# Fitting an antibody Fv to a bacterial DUF2442 domain-containing protein

The site on this bacterial DUF2442 domain-containing protein mixes leucine, methionine and tyrosine with aspartates, an arginine and exposed backbone. A binder must cover the nonpolar groups while compensating any polar ones that it strips of water.

Target sequence: MKVYQYKSPTGLFLIKPQANGRWGLWFKDDLLGSYHSAMAAADDVYMQATGDYDWDSLDDVDIPTDISEWEVVAR

Starting Fv: VH: QVQLQESGPGLVKPSQTLSLTCSFSGFSNPLTASDMGWIRQPSGKGLEWLAHIYWNDDKYYNPSLKSRLTISKDTSKNQVSLKITSVTAADTAVYFCAHIRRSFWPFDYWGQGTLVTVSS VL: DIQMTQSTSSLSASVGDRVTITCRASQSIDGILNWYQQKPGKAVKLLIYYASKLHSGVPSRFSGSGSGTDYTLTISSLQQEDFATYFCQQGFSTVLTFGQGTKLEIK

Structure prediction before any mutation:
Amino acid sequence: MKVYQYKSPTGLFLIKPQANGRWGLWFKDDLLGSYHSAMAAADDVYMQATGDYDWDSLDDVDIPTDISEWEVVAR
Amino acid sequence: QVQLQESGPGLVKPSQTLSLTCSFSGFSNPLTASDMGWIRQPSGKGLEWLAHIYWNDDKYYNPSLKSRLTISKDTSKNQVSLKITSVTAADTAVYFCAHIRRSFWPFDYWGQGTLVTVSS
Amino acid sequence: DIQMTQSTSSLSASVGDRVTITCRASQSIDGILNWYQQKPGKAVKLLIYYASKLHSGVPSRFSGSGSGTDYTLTISSLQQEDFATYFCQQGFSTVLTFGQGTKLEIK
Repeated sequence: MKVYQYKSPTGLFLIKPQANGRWGLWFKDDLLGSYHSAMAAADDVYMQATGDYDWDSLDDVDIPTDISEWEVVAR
Repeated sequence: QVQLQESGPGLVKPSQTLSLTCSFSGFSNPLTASDMGWIRQPSGKGLEWLAHIYWNDDKYYNPSLKSRLTISKDTSKNQVSLKITSVTAADTAVYFCAHIRRSFWPFDYWGQGTLVTVSS
Repeated sequence: DIQMTQSTSSLSASVGDRVTITCRASQSIDGILNWYQQKPGKAVKLLIYYASKLHSGVPSRFSGSGSGTDYTLTISSLQQEDFATYFCQQGFSTVLTFGQGTKLEIK
């Protein structure tokens, strides 16, 4: 079961499967969103549209442009 | 700072096409600022979601109205538009545009609404 | 479509009261439930998203709770500016639906 990880300067992002077939976006153990795809979650991190004010207002950060640039964490 | 302003015709005759425009400004993140939806409210009644669009041009429509609705955006003008064809008196309502977030799908910022009356 | 029911259409209360407004979904929506405040002639405001998360700038006297099909909005100590109509909305389905609203009136 794939889990995606991005170790950002301000905390750990995880994109994990949910039981309902959705994907959860987690930041520092807080669930920021439930998405229909992992790609949509990764897009929101890149676009800084996650709902976490500190992340969404952060300047000068190198962000994975899409899900393919995230680290896949085996189990 | 976030400002959303609906613009519409005020009065429309039955069978015509209703065209609405939402102009927006003041978003701190301009890349997702065009993530907008339309919601309407008939006088003294509840809210009805009509459509929304995302920055990547993904579009979602209320299926009860889908054949009559067209949503579009013009990012160079900071505008999102809705067309409703073949209007009837049942389309008389206050029309709101509102910014939508993909995470949990809240409408986090709304305009003040514009009244559209369909009158013979 | 997921039908959202606010069983109370109108509720009377006084400044300082604790007020609870309920919303029921026709099926489980996994906590994907948002609350809004509407005053005549003003833009609608998001209060609560994902059942219990407070939107930026919303006073802490507002709180939300619930799971499955049953959700509540609570105002812990009612203020004069809180007299308004309150709507719930689910985002679980791609077809977004609202409750019919609960009008909170001064007693």

All structures and binding effects here are computed from modelled interfaces rather than measured. Numbering is sequential along each chain, following no antibody scheme.

In the starting model, the first two heavy-chain loops gather around target M47, the third lies along the target strand from L31 to Y35, and the light chain meets target N20, R22, D30, L31 and H36. Each candidate applies one or more swaps to the incumbent, the best design so far.

## Heavy-chain R101N

Heavy-chain R101 only grazes target A49, T50 and G51. With asparagine there, predicted affinity is lower than the incumbent's. The candidate has no reliable pose, and such faint original contacts do not explain the loss.

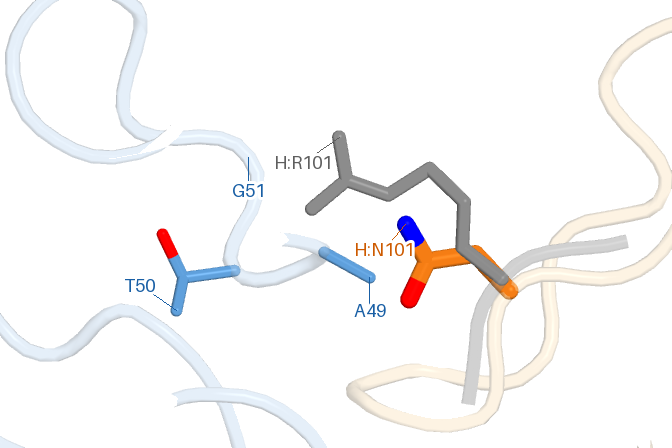
Heavy-chain R101N beside target A49, T50 and G51, with the old side chain gray, the new one orange and target residues blue. Dashes in these pictures mark polar contacts in a single prediction; a bond that most other predictions lack is treated as absent in the text.

## Heavy-chain L31W + light-chain D30P

Heavy-chain L31 rests against target M47, and light-chain D30 hydrogen-bonds to target N20. This candidate is predicted to bind less avidly than the incumbent. Its placement is uncertain: tryptophan may be too bulky, or proline may cost a hydrogen bond and distort its loop.

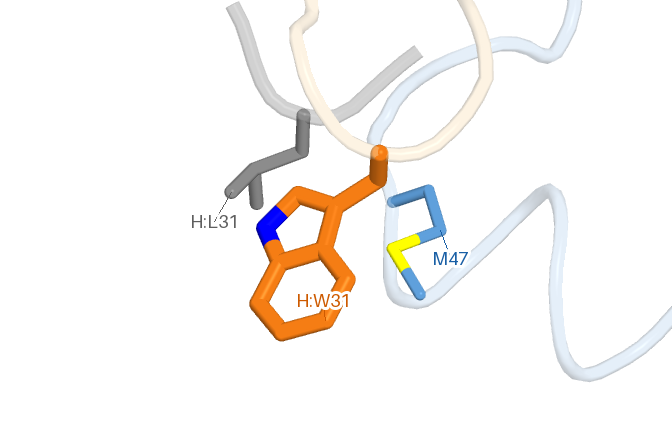
Heavy-chain L31W beside target M47.

## Heavy-chain R102D + F104Y

Heavy-chain R102 leans on target Y35, while heavy-chain F104 covers target L31 through S34. In the prediction, the pair seems to diminish affinity sharply. No dependable pose emerges. Aspartate could be repelled by nearby target acids, and the tyrosine hydroxyl could be costly to bury.

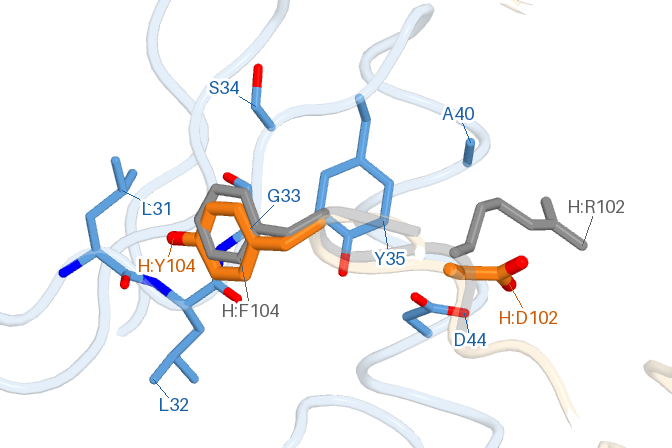
Heavy-chain R102D + F104Y laid onto the incumbent's pose, with target L31 through Y35, A40 and D44.

## Heavy-chain N29T + R102H

Heavy-chain N29 hydrogen-bonds to the backbone of target M47 and Q48, and heavy-chain R102 contacts target Y35. One would expect this candidate to bind far more weakly than the incumbent. Its contacts are unresolved, but either replacement may lack the reach of the original.

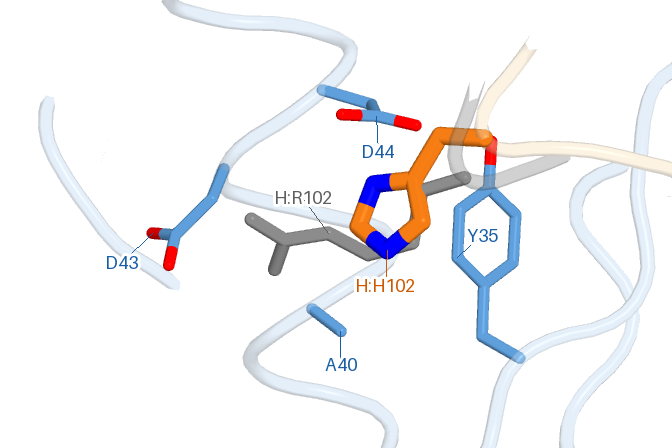
Heavy-chain R102H with target Y35, A40, D43 and D44.

## Light-chain K53I

Light-chain K53 forms a salt bridge with target D30. Scoring the swap suggests much poorer binding. Although the model settles on no pose, isoleucine cannot pair with a carboxylate, so losing the bridge is the likely cause.

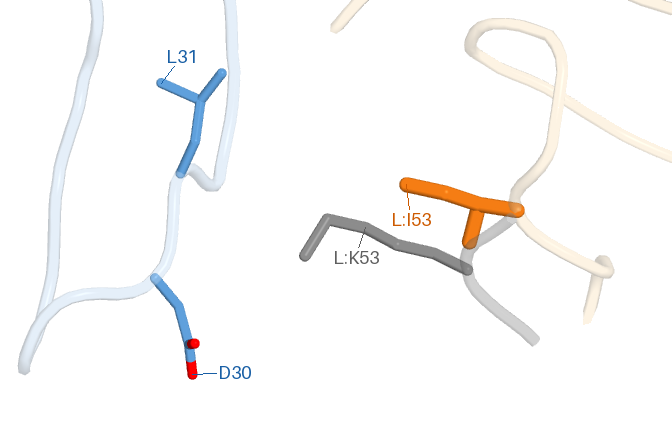
Light-chain K53I beside target D30 and L31.

## Heavy-chain R101Q + light-chain K53M

Heavy-chain R101 skims target A49 through G51, and light-chain K53 pairs with target D30. Predicted binding gives a large advantage to the incumbent. The candidate cannot be placed reliably. Both replacements are fairly long but neutral, suggesting that length cannot substitute for charge in at least one position.

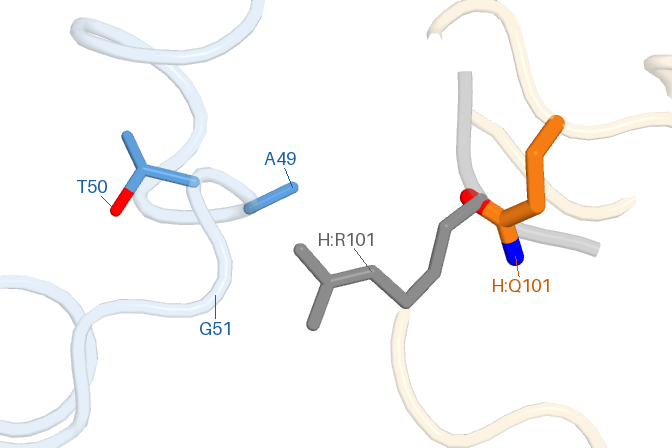
Heavy-chain R101Q beside target A49, T50 and G51.

## Light-chain G91E

Light-chain G91 makes marginal contact with target R22. With glutamate, computed affinity is far lower than the incumbent's. No trustworthy pose shows why, though there may be no room for a side chain here.

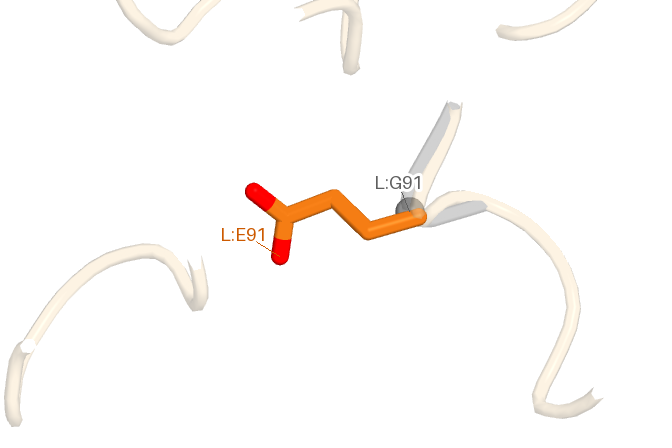
Light-chain G91E laid onto the incumbent's pose, with no target residue close enough to draw.

## Heavy-chain N29D + R101I

Heavy-chain N29 bonds to the target backbone at M47 and Q48, and heavy-chain R101 brushes target A49 through G51. The candidate is expected to bind far less avidly than the incumbent. Its geometry is uncertain. Aspartate's side chain cannot donate a hydrogen bond and isoleucine removes a positive charge, either of which could matter.

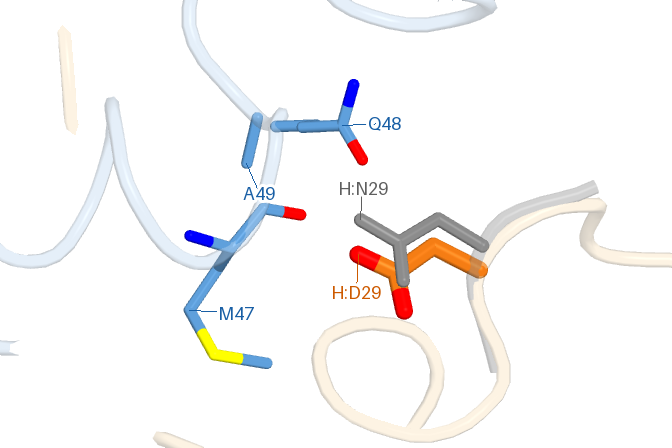
Heavy-chain N29D beside target M47, Q48 and A49.

## Light-chain Y49R

Light-chain Y49, a framework residue, has no steady target contact. Arginine seems to enhance predicted affinity, and this candidate becomes the incumbent. The new side chain just reaches target G51, too little to explain the gain. Longer-range attraction to the target's acids is one possibility.

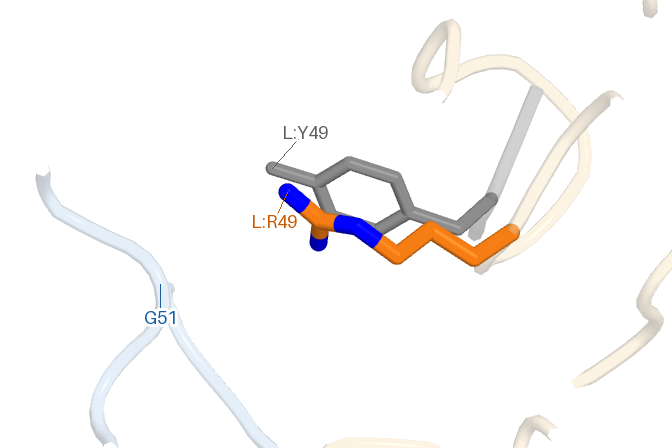
Light-chain Y49R beside target G51.

## Heavy-chain N29I + R101L

Heavy-chain N29 still bonds to the backbone of target M47 and Q48, while heavy-chain R101 grazes target A49 and G51. One would expect much weaker binding than the incumbent's. No pose is well defined. Neither new side chain can hydrogen-bond, which probably suits this exposed backbone poorly.

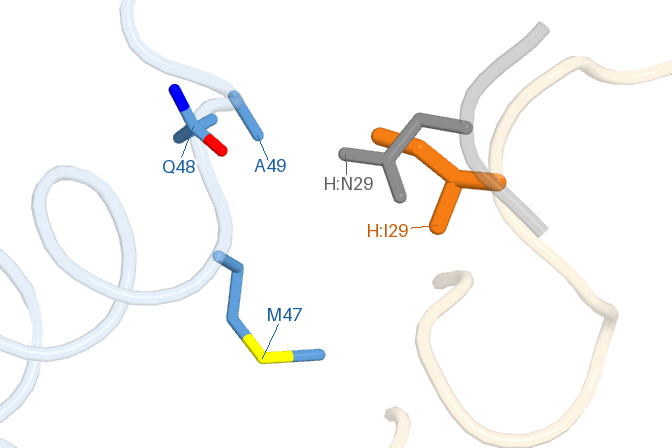
Heavy-chain N29I laid onto the incumbent's pose, with target M47, Q48 and A49.

## Heavy-chain R102G + F104Y

Together, heavy-chain R102 and F104 cover target L31 through Y35. Scoring the pair suggests much poorer binding, with no settled pose. Glycine gives up arginine's packing and charge, but heavy-chain F104Y also appeared in an earlier large loss and may share the blame.

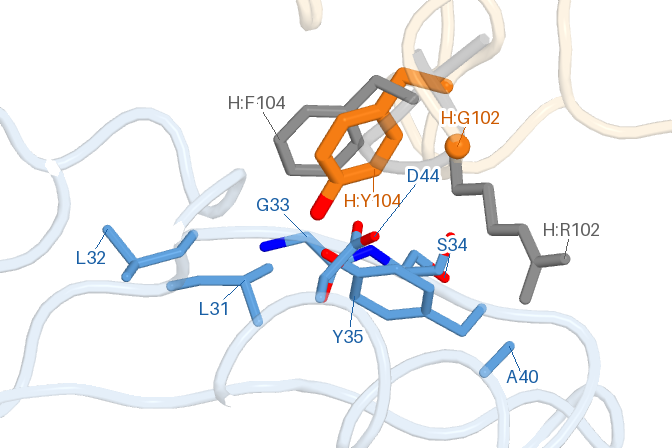
Heavy-chain R102G + F104Y laid onto the incumbent's pose, with target L31 through Y35, A40 and D44.

## Heavy-chain R102V + light-chain F92Y

Heavy-chain R102 contacts target Y35, while light-chain F92 lies against target R22 and hydrogen-bonds to it through its own backbone. The predicted advantage goes to the incumbent by a wide margin. New contacts cannot be assigned. Every candidate so far that replaces heavy-chain R102 fares badly, which implicates that arginine without isolating it.

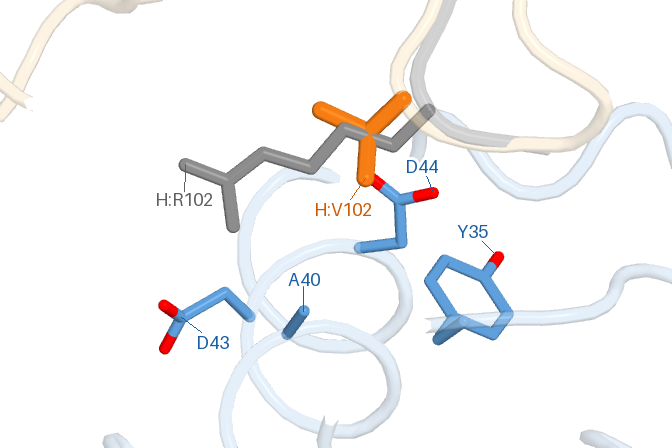
Heavy-chain R102V with target Y35, A40, D43 and D44.

## Heavy-chain L31R + light-chain F92Y

Heavy-chain L31 touches target M47, and light-chain F92 engages target R22. Modelled affinity is higher than the incumbent's, so both swaps carry forward.

Heavy-chain R31 keeps the packing against target M47 and adds a hydrogen bond to the backbone of target Y46. Light-chain Y92 retains its hold on target R22 and bonds to target N20, which loses its bond to light-chain D30. Each swap adds a polar tip while preserving packing, and either could supply the gain.

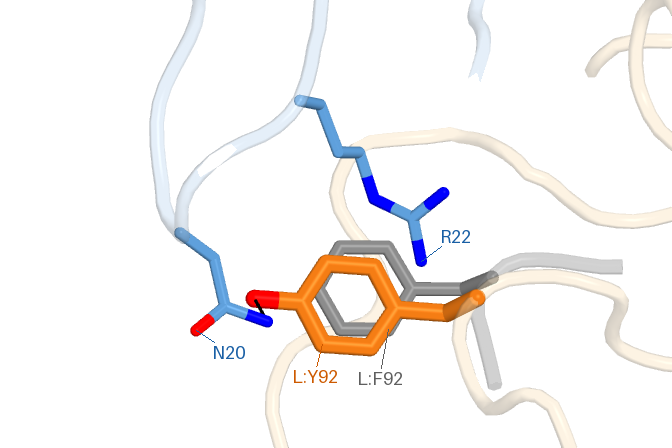
Light-chain F92Y beside target N20 and R22.

## Heavy-chain T32H

Heavy-chain T32 sits against target M47. The histidine candidate is predicted to bind less avidly than the incumbent. Its ring contacts target A49 instead, and heavy-chain R31 gains a hydrogen bond to target Q48. These apparently fail to repay the lost methionine contact.

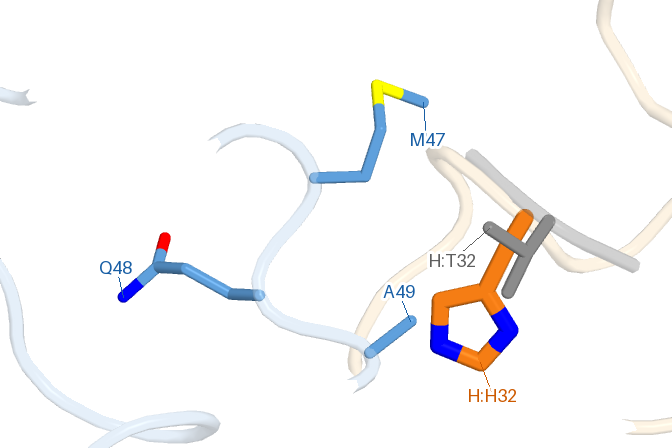
Heavy-chain T32H beside target M47, Q48 and A49.

## Heavy-chain R31T

Heavy-chain R31 lies on target M47 and bonds to the backbone of target Y46. Threonine seems to diminish computed affinity greatly. It makes no steady contact, and hydrogen bonds vanish elsewhere: heavy-chain N29 to the target Q48 backbone, heavy-chain S103 to the target L32 backbone, and light-chain Y92 to target N20. A side chain too short to reach the methionine may loosen the wider interface.

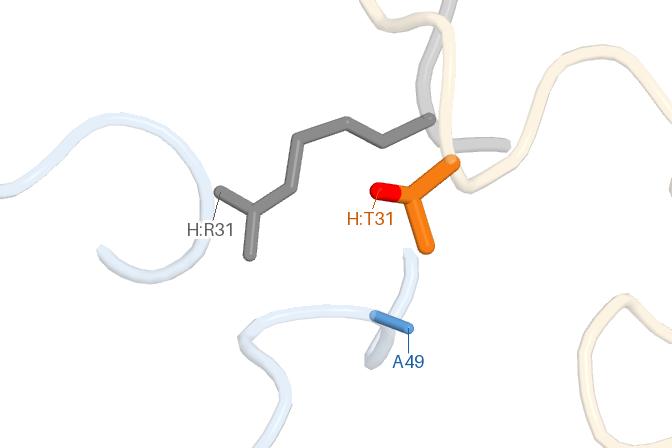
Heavy-chain R31T near target A49, with the incumbent laid onto the candidate's pose.

## Heavy-chain S103E + light-chain I32L

Heavy-chain S103 hydrogen-bonds to the backbone of target L32, and light-chain I32 skims target S34. One would expect this candidate to bind more weakly than the incumbent.

The glutamate presses against target L32, G33 and Y35 and forms a backbone-to-backbone hydrogen bond with target S34, while the leucine meets target R22 and S34. Heavy-chain R102 gains contact with target A40, and heavy-chain W105 loses target S34. However, the new carboxylate lies near target D44, and repulsion may outweigh the added packing.

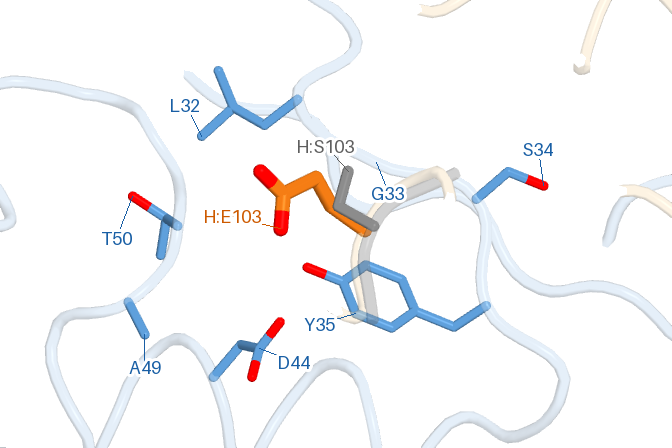
Heavy-chain S103E with target L32 through Y35, D44, A49 and T50.

## Heavy-chain T32V + W105V

Heavy-chain T32 contacts target M47, while heavy-chain W105 spreads over target R22, S34, Y35 and H36. Scoring the pair suggests better binding, and both swaps enter the incumbent.

Heavy-chain V32 touches target M47 and A49, whereas heavy-chain V105 has no steady contact. Valine resembles threonine in shape but lacks its hydroxyl, plausibly suiting that nonpolar patch. The contacts do not explain why losing tryptophan is tolerated, and neither swap can claim the gain alone.

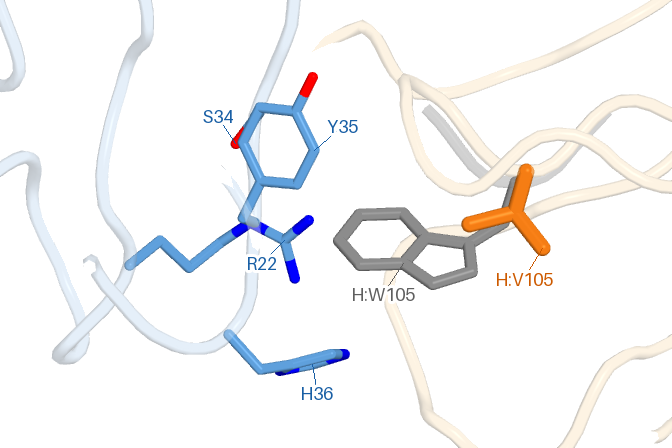
Heavy-chain W105V with target R22, S34, Y35 and H36.

## Heavy-chain R31K + S103G

Heavy-chain R31 contacts target M47 and bonds to the target Y46 backbone. Heavy-chain S103 contacts target Y35 and bonds to the target L32 backbone. Predicted binding gives the advantage to the candidate, which becomes the incumbent.

Both hydrogen bonds disappear: lysine keeps only the methionine contact, and glycine merely brushes target G33 through Y35 and D44. Elsewhere, heavy-chain R101 gains a salt bridge with target D56, light-chain I32 settles against target S34, and light-chain K53 bonds to the target L31 backbone. Glycine may let the Fv seat more closely, though its effect cannot be separated from lysine's.

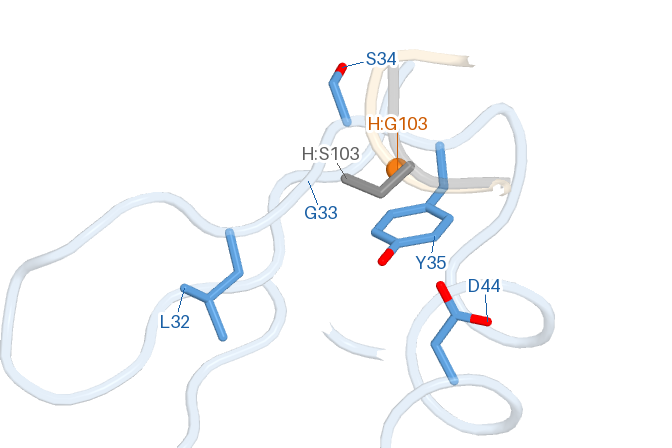
Heavy-chain S103G with target L32 through Y35 and D44.

## The resulting design

The best design overall carries heavy-chain L31K + T32V + S103G + W105V and light-chain Y49R + F92Y. It is predicted to bind far better than the starting Fv, through a confidently modelled interface.

Final Fv: VH: QVQLQESGPGLVKPSQTLSLTCSFSGFSNPKVASDMGWIRQPSGKGLEWLAHIYWNDDKYYNPSLKSRLTISKDTSKNQVSLKITSVTAADTAVYFCAHIRRGFVPFDYWGQGTLVTVSS VL: DIQMTQSTSSLSASVGDRVTITCRASQSIDGILNWYQQKPGKAVKLLIRYASKLHSGVPSRFSGSGSGTDYTLTISSLQQEDFATYFCQQGYSTVLTFGQGTKLEIK

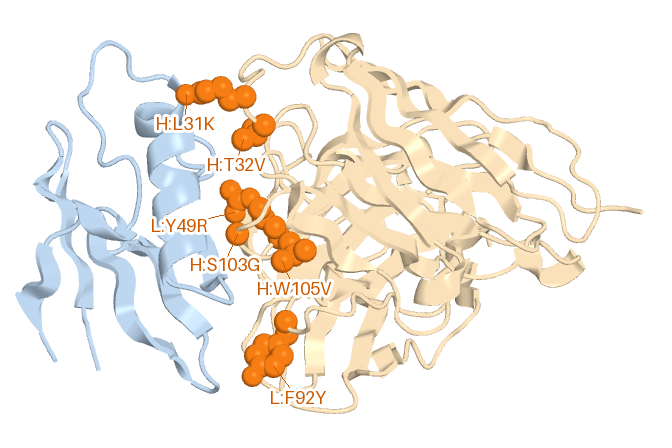
The final complex, with the target pale blue, the binder pale orange and side chains that differ from the start as orange spheres.

## What this target wants

The predictions favor positive side chains facing the target's acids: light-chain K53 at target D30, heavy-chain R101 at target D56, and heavy-chain R102 at target D43. Single swaps support the first two, while the third rests on paired swaps. Light-chain R49 is also favored despite scant contact.

Around target M47, the models prefer a long, flexible side chain at heavy-chain position 31 and a compact one at 32, with heavy-chain W55 alongside and heavy-chain N29 bonding to the target backbone. Aromatic rings cover much of the rest: heavy-chain F104 and light-chain Y50 meet the strand around target L31, and light-chain Y92 engages target N20, R22 and H36. Heavy-chain positions 103 and 105 can be small.

The predictions argue against removing the salt-bridging residues, shortening heavy-chain position 31 until it misses the methionine, and introducing acids, since every candidate with a new carboxylate loses ground. They also caution that additional contacts need not raise predicted affinity.